# A nanobody against the strands and helix of a DUF3107 protein

The surface this nanobody covers has two parts: a stretch of beta sheet, where both side chains and backbone are within reach, and a neighbouring helix that mixes oily and polar residues. It belongs to a DUF3107 family protein from an Actinomycetes bacterium.

Target sequence: MATKKSAETSRIEIRVSVTDSAREIVLESDTTRDEIIAAMNVAMNENSPLILTDHRGRQVIIPASKIGFVEITPPTERKVGFATL

Starting nanobody: QVQLQESGGGLVEAGGSLRLSCLGSGLTDSIYLAGWFRQAPGKEREFVASILWNSGTTNYADSVKGRFTISRDNAKNTVYLQMSSLKPEDTAVYYCAGVTDSGDTVWGQGTQVTVSS

This is the structural model for those sequences.
Amino acid sequence: MATKKSAETSRIEIRVSVTDSAREIVLESDTTRDEIIAAMNVAMNENSPLILTDHRGRQVIIPASKIGFVEITPPTERKVGFATL
Amino acid sequence: QVQLQESGGGLVEAGGSLRLSCLGSGLTDSIYLAGWFRQAPGKEREFVASILWNSGTTNYADSVKGRFTISRDNAKNTVYLQMSSLKPEDTAVYYCAGVTDSGDTVWGQGTQVTVSS
């Protein structure tokens, strides 16, 4: 119960849309919403890569020119037809 | 409590143009990122265009570059998608999305765009 509560309150789902594919990049992360917003602003405004770290410590690196949109949702939100890792 | 409301969808012939609007209301929190998505029947939702509200920096899906333009009007709290050189494959429900400064994502209800050949 405590572990599950900690994961739910600190863990979010990040859904990244890119310019060169209809497929979205989906990851679960312990990064805060504020950190993601700051990273997105830096990446787009400075034309630098967007670097996101998932809950396992793996990094996803998206070139600035390929960034489309970043959606943030709780991992418990209902998802139909999608695989979540 | 931010709410988004799309308008401007309709039926248009291939090669034609259409302008979609997305009006934001109830803005007690600022939007930092706005965008358009589309979903055709039986397909997954796909990214179309995005704009950072303050800087005006834009990105586009490769399939629409050169044909679509996203813009915003800060005074009207409105985001636009100007679509030109429309093709039947652009037929979809178009959704407006916004991410607030607090990190909440808000979606509109969608507006249908149908491009006939």

Residues are numbered sequentially along each chain, without an antibody numbering scheme. All structures and binding outcomes here are computational estimates, and none has been measured.

On the target's sheet, F69 lies against the binder's L33, F37, F47, A97 and V99. On the helix, target R33, I37, M40, M44 and N45 meet the binder's three loops, CDR1, CDR2 and CDR3. Each mutant is made from the best design so far, called the working design, and compared with it.

## CDR3 between sheet and helix

The first mutant combines A97Y and T105M, and the predicted effect is strongly negative. In the starting design, these CDR3 residues rest on the target's sheet, A97 against F69 and T105 against E71. The mutant cannot be placed on the target with confidence. Tyrosine may be too large for a space that alanine fills, but its effect cannot be separated from that of the methionine. Neither edit is kept.

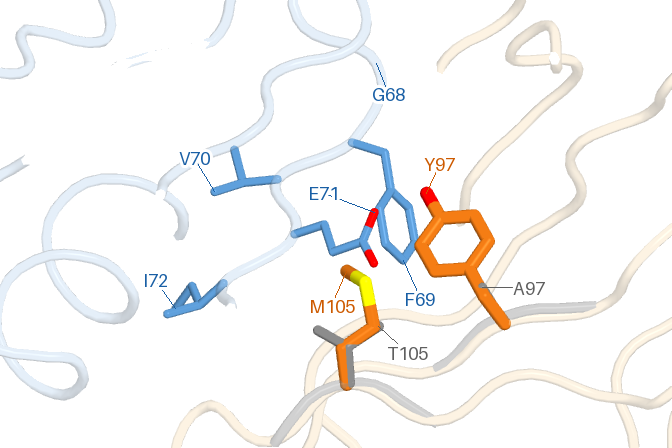
A97Y and T105M are laid onto the earlier design's pose, with old side chains in gray, new ones in orange and target residues G68 to I72 in blue. Only one of the repeated predictions is pictured each time, with dashes for its possible hydrogen bonds; only those that persist from model to model count as bonds in the text.

S102G, further along CDR3, leaves the score about where it was. The serine only grazes target R33 and I37, and glycine still grazes R33. The side chain appears to contribute little, and the starting design stays in place.

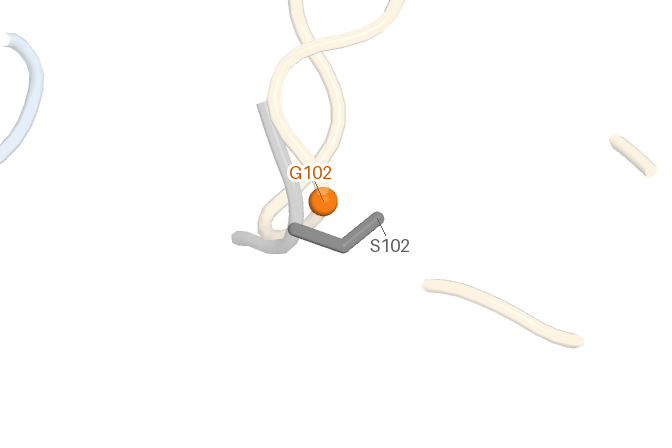
S102G is shown with no target residue near enough to draw.

With V99L, also in CDR3, the predicted effect is positive. Valine lies against target F69, whereas leucine, one carbon longer, reaches M40 on the helix and I72 on the strand. The binder's L33 also gains a contact with target M44. Leucine probably fills the hydrophobic space between helix and sheet more completely, and this mutant becomes the working design.

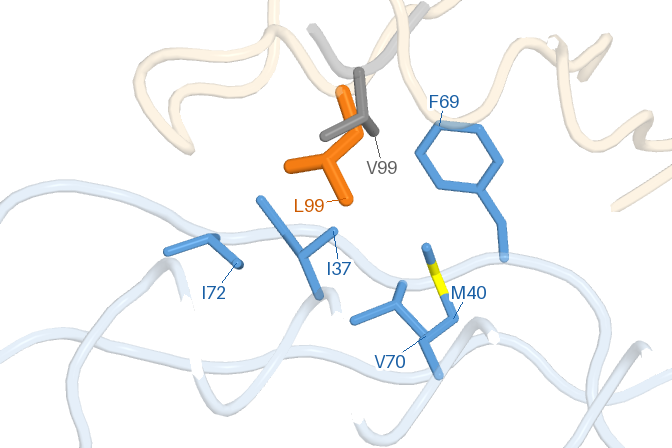
V99L is shown among target I37, M40, F69, V70 and I72.

## The strand around target F69

S50E, in CDR2, is far inferior by the score. The serine forms a hydrogen bond to the backbone of target G68, and with glutamate there is no reliable model of the complex. A small hydroxyl suits such a close approach to the backbone, while a longer, charged side chain would probably be crowded and cut off from water. Serine stays.

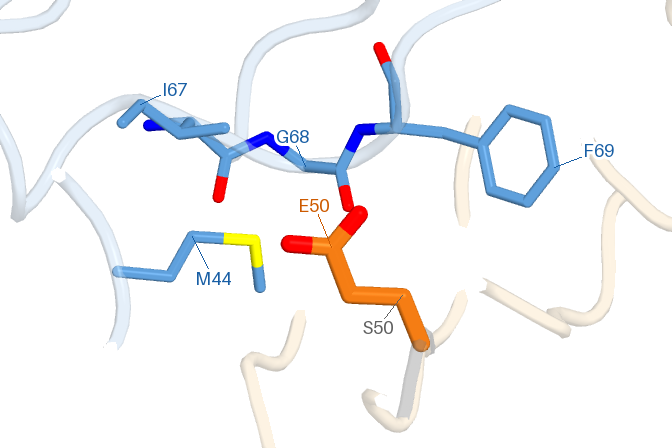
S50E is overlaid on the earlier pose beside target M44, I67, G68 and F69.

The CDR3 edit T105F has a large negative predicted effect. In the working design, threonine sits against target F69 and E71 and hydrogen bonds to the backbone of I72. Phenylalanine keeps the packing but has no hydroxyl to make that bond. The lost polar contact, the bulk of the ring or both may be responsible, and the edit is dropped.

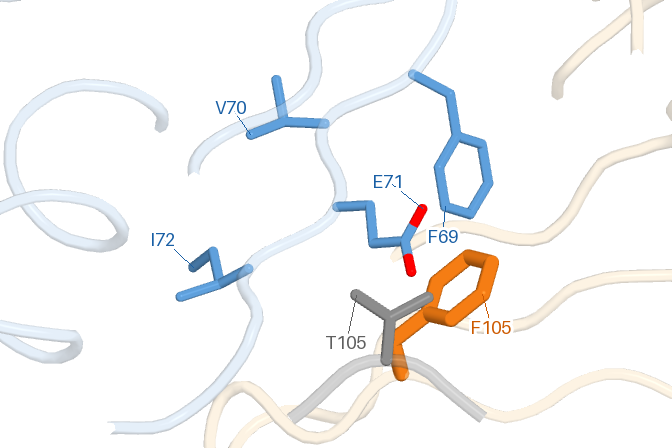
T105F appears alongside target F69, V70, E71 and I72.

## The loops facing the helix

Pairing S55Q in CDR2 with L99V gives a mutant that is inferior by the score. Glutamine touches target N45 without the hydrogen bond that serine makes to it. Valine retreats from target M40 and I72 to F69, although the binder's Y32 picks up M40. Undoing the earlier leucine edit plausibly explains some of the decline, and the share due to S55Q is unknown. The working design keeps S55 and L99.

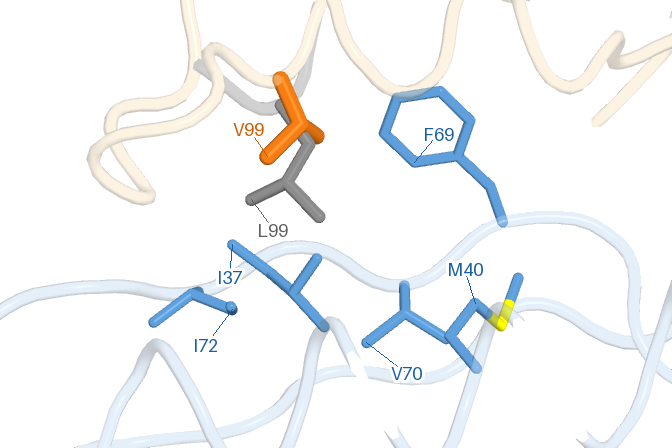
L99V is shown with target I37, M40, F69, V70 and I72.

For L33Y in CDR1 together with S102P, the predicted effect is strongly negative. Tyrosine retains leucine's contacts with target M40, M44 and F69, adds V70 and hydrogen bonds to the backbone of G68. Elsewhere, binder L99 gains target I37 and binder D104 gains target P74. Proline, however, loses the backbone hydrogen bond that S102 makes to target R33 in the working design.

With so much gained, the contacts alone explain this result poorly. Proline may distort the loop, or tyrosine may strain the fit, and both edits are set aside.

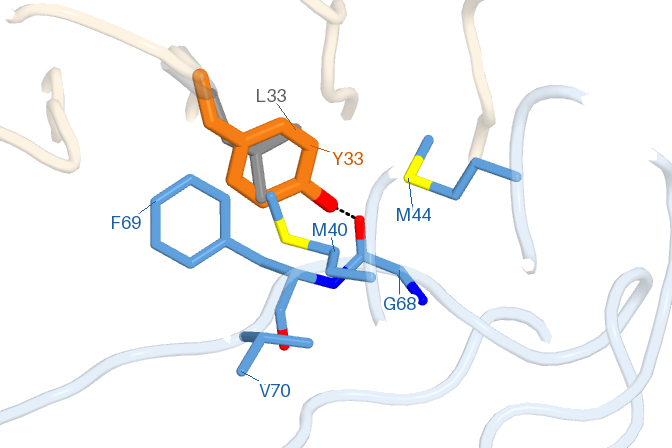
L33Y is shown against target M40, M44, G68, F69 and V70.

On its own, S102D is essentially neutral by the score. Aspartate keeps the backbone hydrogen bond to target R33, and no salt bridge appears despite their opposite charges. That fits a position that works through its main chain, and the working design is unchanged.

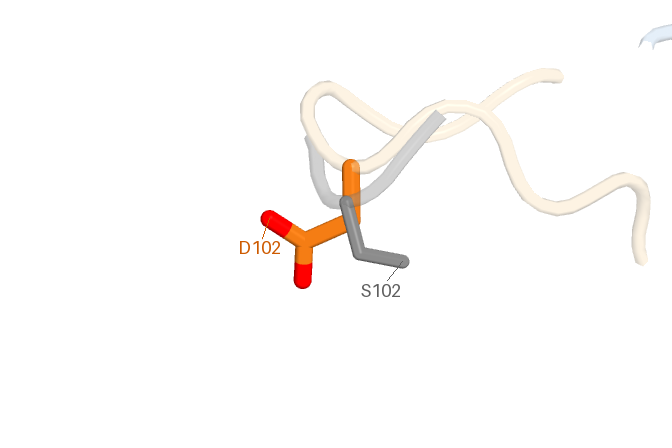
S102D is shown in close-up, with no target residue within drawing distance.

The mutant carrying A34Y in CDR1 and L99F is far inferior by the score. Beforehand, alanine just brushes target F69 and leucine nestles against target M40 and I72. Afterwards, the binder has no dependable placement. The two added rings may overfill this region, though the pair does not reveal which matters more. Neither is carried forward.

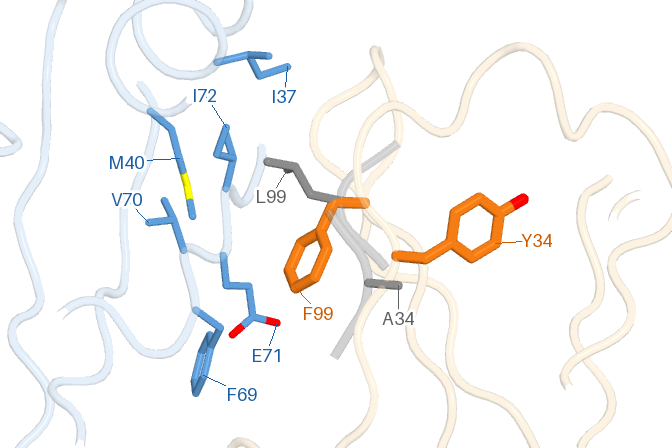
A34Y and L99F appear with target I37, M40 and F69 to I72.

Y32L and A34M, both in CDR1, together have a positive predicted effect. Tyrosine 32 lies against target I37, which the new leucine only skims, and methionine 34 touches target F69 as lightly as alanine does. These contacts do not explain the gain. The edits might help the loop settle against the rest of the nanobody, but neither can be credited alone. Both join L99 in the working design.

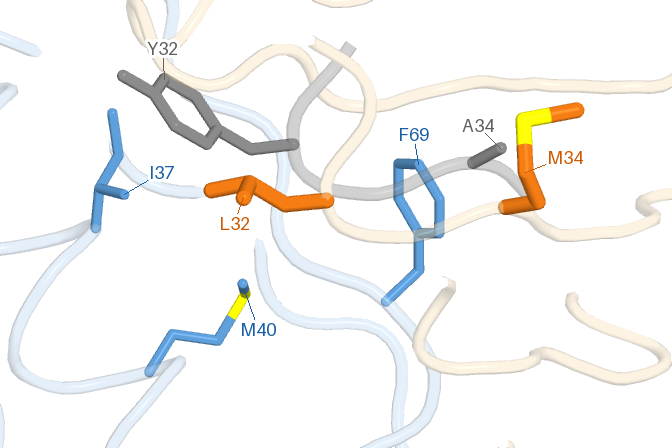
Y32L and A34M are shown near target I37, M40 and F69.

## CDR3 and CDR2 along the sheet

Introducing G98R and T105K into CDR3 makes the design inferior by the score. Arginine, like the glycine before it, hardly meets target F69. Lysine keeps threonine's packing on target F69 and E71 and adds a salt bridge to E71. New hydrogen bonds also link binder T57 to target N45 and the backbone of binder D101 to target R33, but the salt bridge between binder D104 and R33 disappears.

The added positive charges may rearrange the loop at a cost greater than the new contacts repay. The pair is not kept.

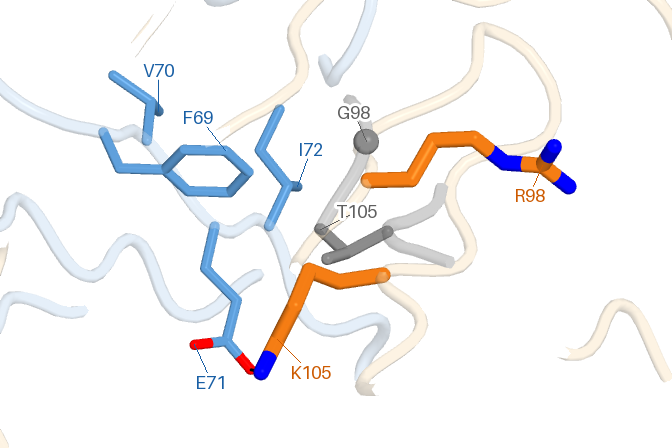
G98R and T105K are shown beside target F69, V70, E71 and I72.

L99F, now made alone, has a strongly negative predicted effect. Leucine in the current working design contacts target M40 and F69, while the phenylalanine mutant yields no trustworthy pose. Since both side chains are hydrophobic, shape is the likely difference: a broad, rigid ring may not fit where a branched chain does. Leucine remains.

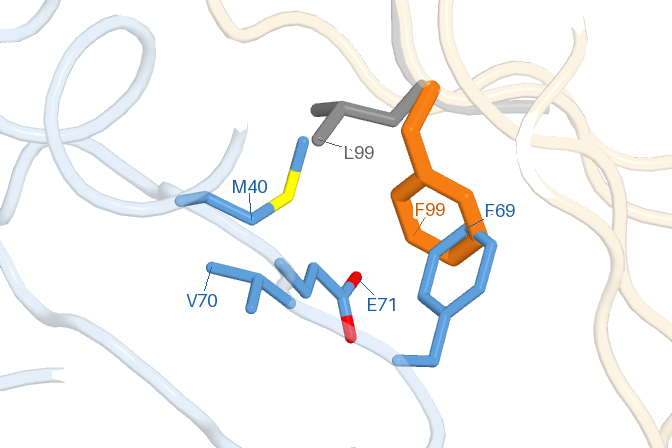
L99F is laid onto the earlier pose with target M40, F69, V70 and E71.

The combination of L99V and T105I is far inferior by the score. Leucine packs against target M40 and F69, and threonine against F69 and E71, but the mutant's position is too uncertain to assign contacts. Valine shortens the reach of position 99, and isoleucine replaces threonine's hydroxyl with a larger, nonpolar group. Either could contribute, and both are discarded.

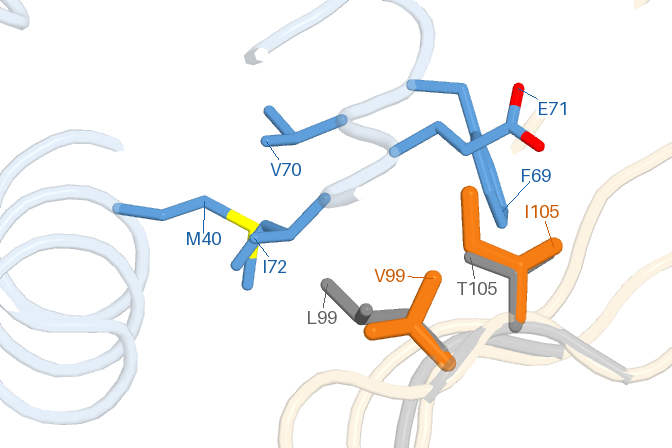
L99V and T105I are overlaid on the earlier pose near target M40 and F69 to I72.

When S50F is paired with T105W, the predicted effect is negative and large. Serine's hydrogen bond to the target G68 backbone and threonine's packing on target F69 and E71 give way to a complex that cannot be modelled confidently. Each edit puts an aromatic ring in place of a small hydroxyl-bearing side chain close to the strand, so crowding is a reasonable guess. The working design keeps both small residues.

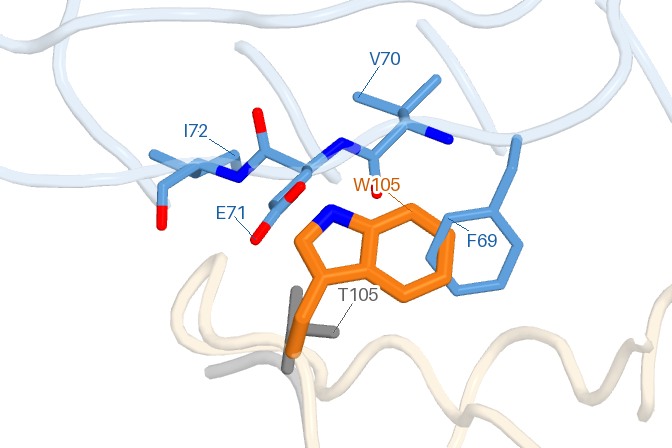
T105W is placed on the earlier pose beside target F69, V70, E71 and I72.

L99F with D104P scores as far inferior. The working design has leucine on target M40 and F69 and aspartate in a salt bridge with target R33, whereas the mutant finds no convincing placement. Proline cannot form that bridge, but L99F already does comparable damage alone, so this says little about position 104. Neither edit is retained.

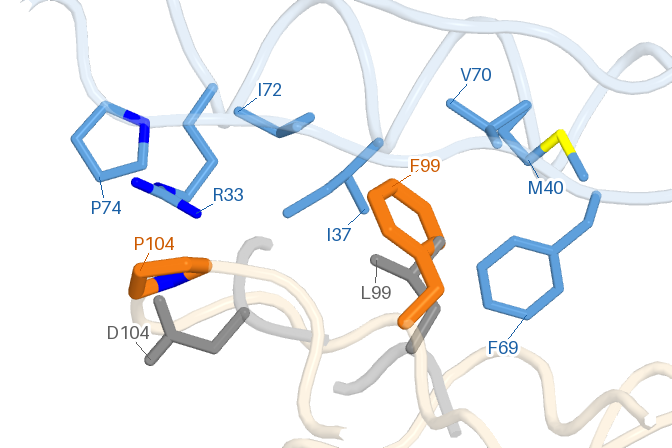
L99F and D104P are shown with target residues including R33, M40, F69 and P74.

## The rim of the interface

In CDR1, T28I makes no appreciable difference to the score. Neither threonine nor isoleucine keeps up a contact with the target, so the extra hydrophobic surface presumably has nothing to rest on. The working design keeps threonine.

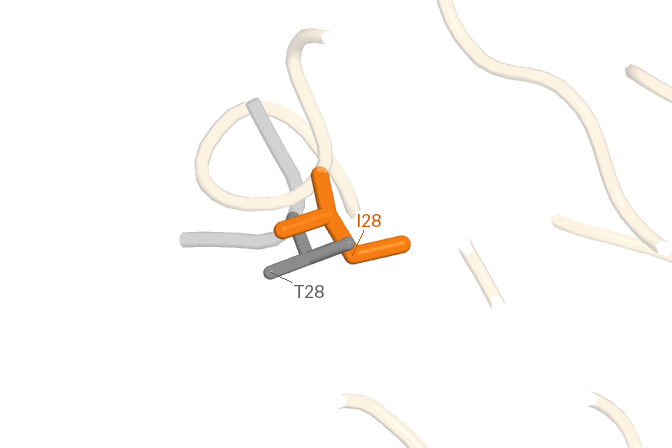
T28I is shown without target residues, as none lies close enough.

A mutant with N59D in CDR2 and G103D in CDR3 has a strongly negative predicted effect. Asparagine lies against target I67 and hydrogen bonds to its backbone, while glycine lightly touches target R33, I37 and I72. No reliable pose emerges for the mutant. Aspartate lacks asparagine's side-chain hydrogen bond donor, and at position 103 it adds bulk and charge where there was no side chain. Either change could be costly, and both are left behind.

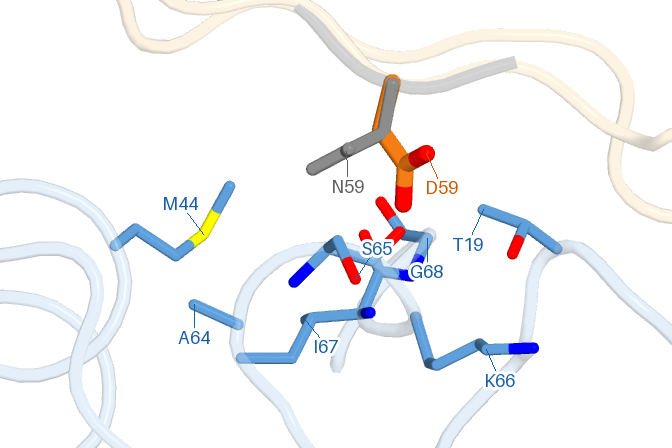
N59D is laid onto the earlier pose among target T19, M44 and A64 to G68.

## CDR3 beside the helix

L99M comes out roughly level by the score. Methionine preserves leucine's contacts with target M40 and F69 and also reaches I37. Its flexible chain seems to fit a space that phenylalanine does not, but the added contact brings no clear benefit, so leucine is retained.

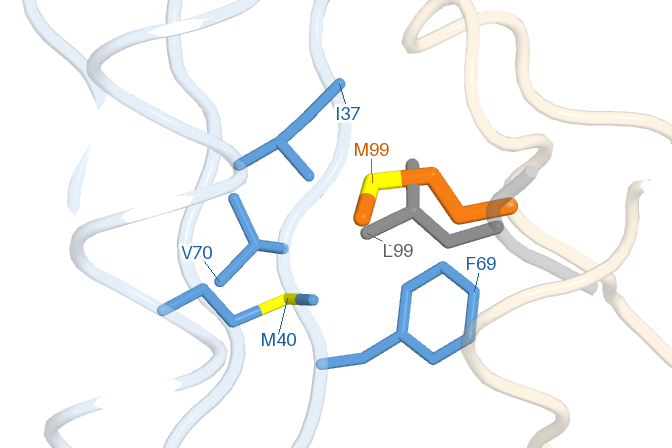
L99M is shown with target I37, M40, F69 and V70.

For S102R, the predicted effect is negligible. Arginine makes the same backbone hydrogen bond to target R33 as serine. With both positive and negative charges tolerated here, the side chain probably points toward solvent. The working design stays as it is.

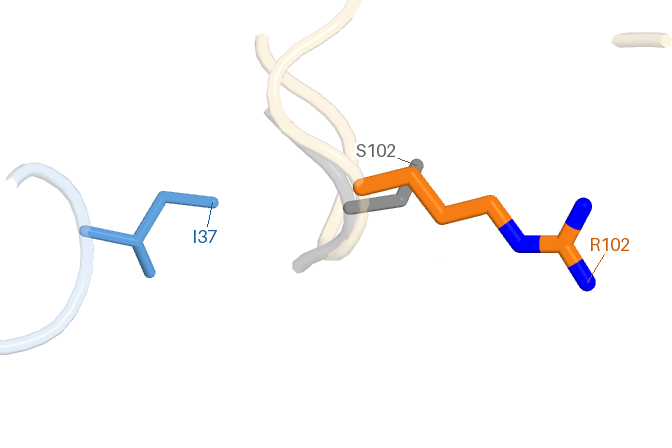
S102R is shown near target I37.

## The whole interface

The best design overall carries Y32L, A34M and V99L. It is far superior to the starting nanobody by the score, and its interface is predicted with confidence.

Final nanobody: QVQLQESGGGLVEAGGSLRLSCLGSGLTDSILLMGWFRQAPGKEREFVASILWNSGTTNYADSVKGRFTISRDNAKNTVYLQMSSLKPEDTAVYYCAGLTDSGDTVWGQGTQVTVSS

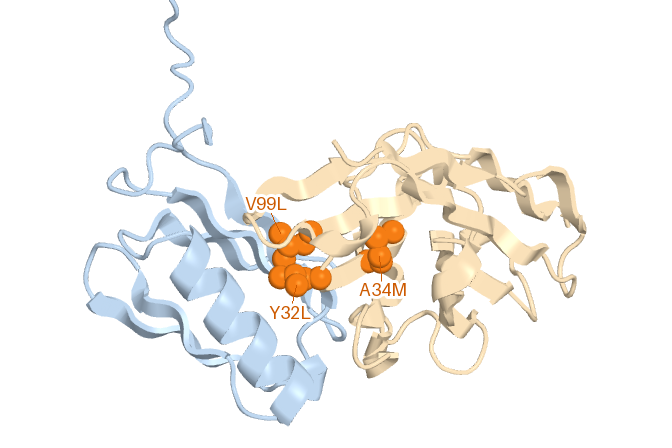
The final complex is shown with the target in pale blue, the binder in pale orange and the side chains that differ from the start as orange spheres.

## What this target wants from a binder

The predictions favor a closely fitted hydrophobic centre over target F69, M40 and M44. Binder L33, F37, F47, A97, L99 and T105 surround F69, with L33 and L99 extending to M40, and L33 and L52 covering M44. Position 99 gives the clearest lesson in size: leucine or methionine fares best, valine less well and phenylalanine far worse. In CDR1, L32 and M34 are favored as a pair, for reasons the contacts leave open.

Around that centre, the modelled interface relies on polar residues. Binder S50, N59 and D62 hydrogen bond to the target backbone at G68, I67 and T19, respectively, and binder S55 bonds to target N45. Salt bridges join binder D104 to target R33 and binder R45 to target E24 and E71. Next to the strand, the predictions favor keeping the small serine at 50 and threonine at 105, since every mutant that replaces either loses ground. There is more freedom at binder position 28, which accepts isoleucine, and at 102, which accepts glycine, aspartate or arginine.

The clearest things to avoid, each shown by a single edit, are phenylalanine at 99 or 105 and glutamate at 50. Other added aromatics near target F69, prolines in CDR3 and new charges at binder positions 59, 98, 103 and 105 are also suspect, though they appear only in paired edits. On this surface, the predictions favor medium-sized aliphatic side chains between helix and sheet, and short polar ones where the binder meets the target's backbone.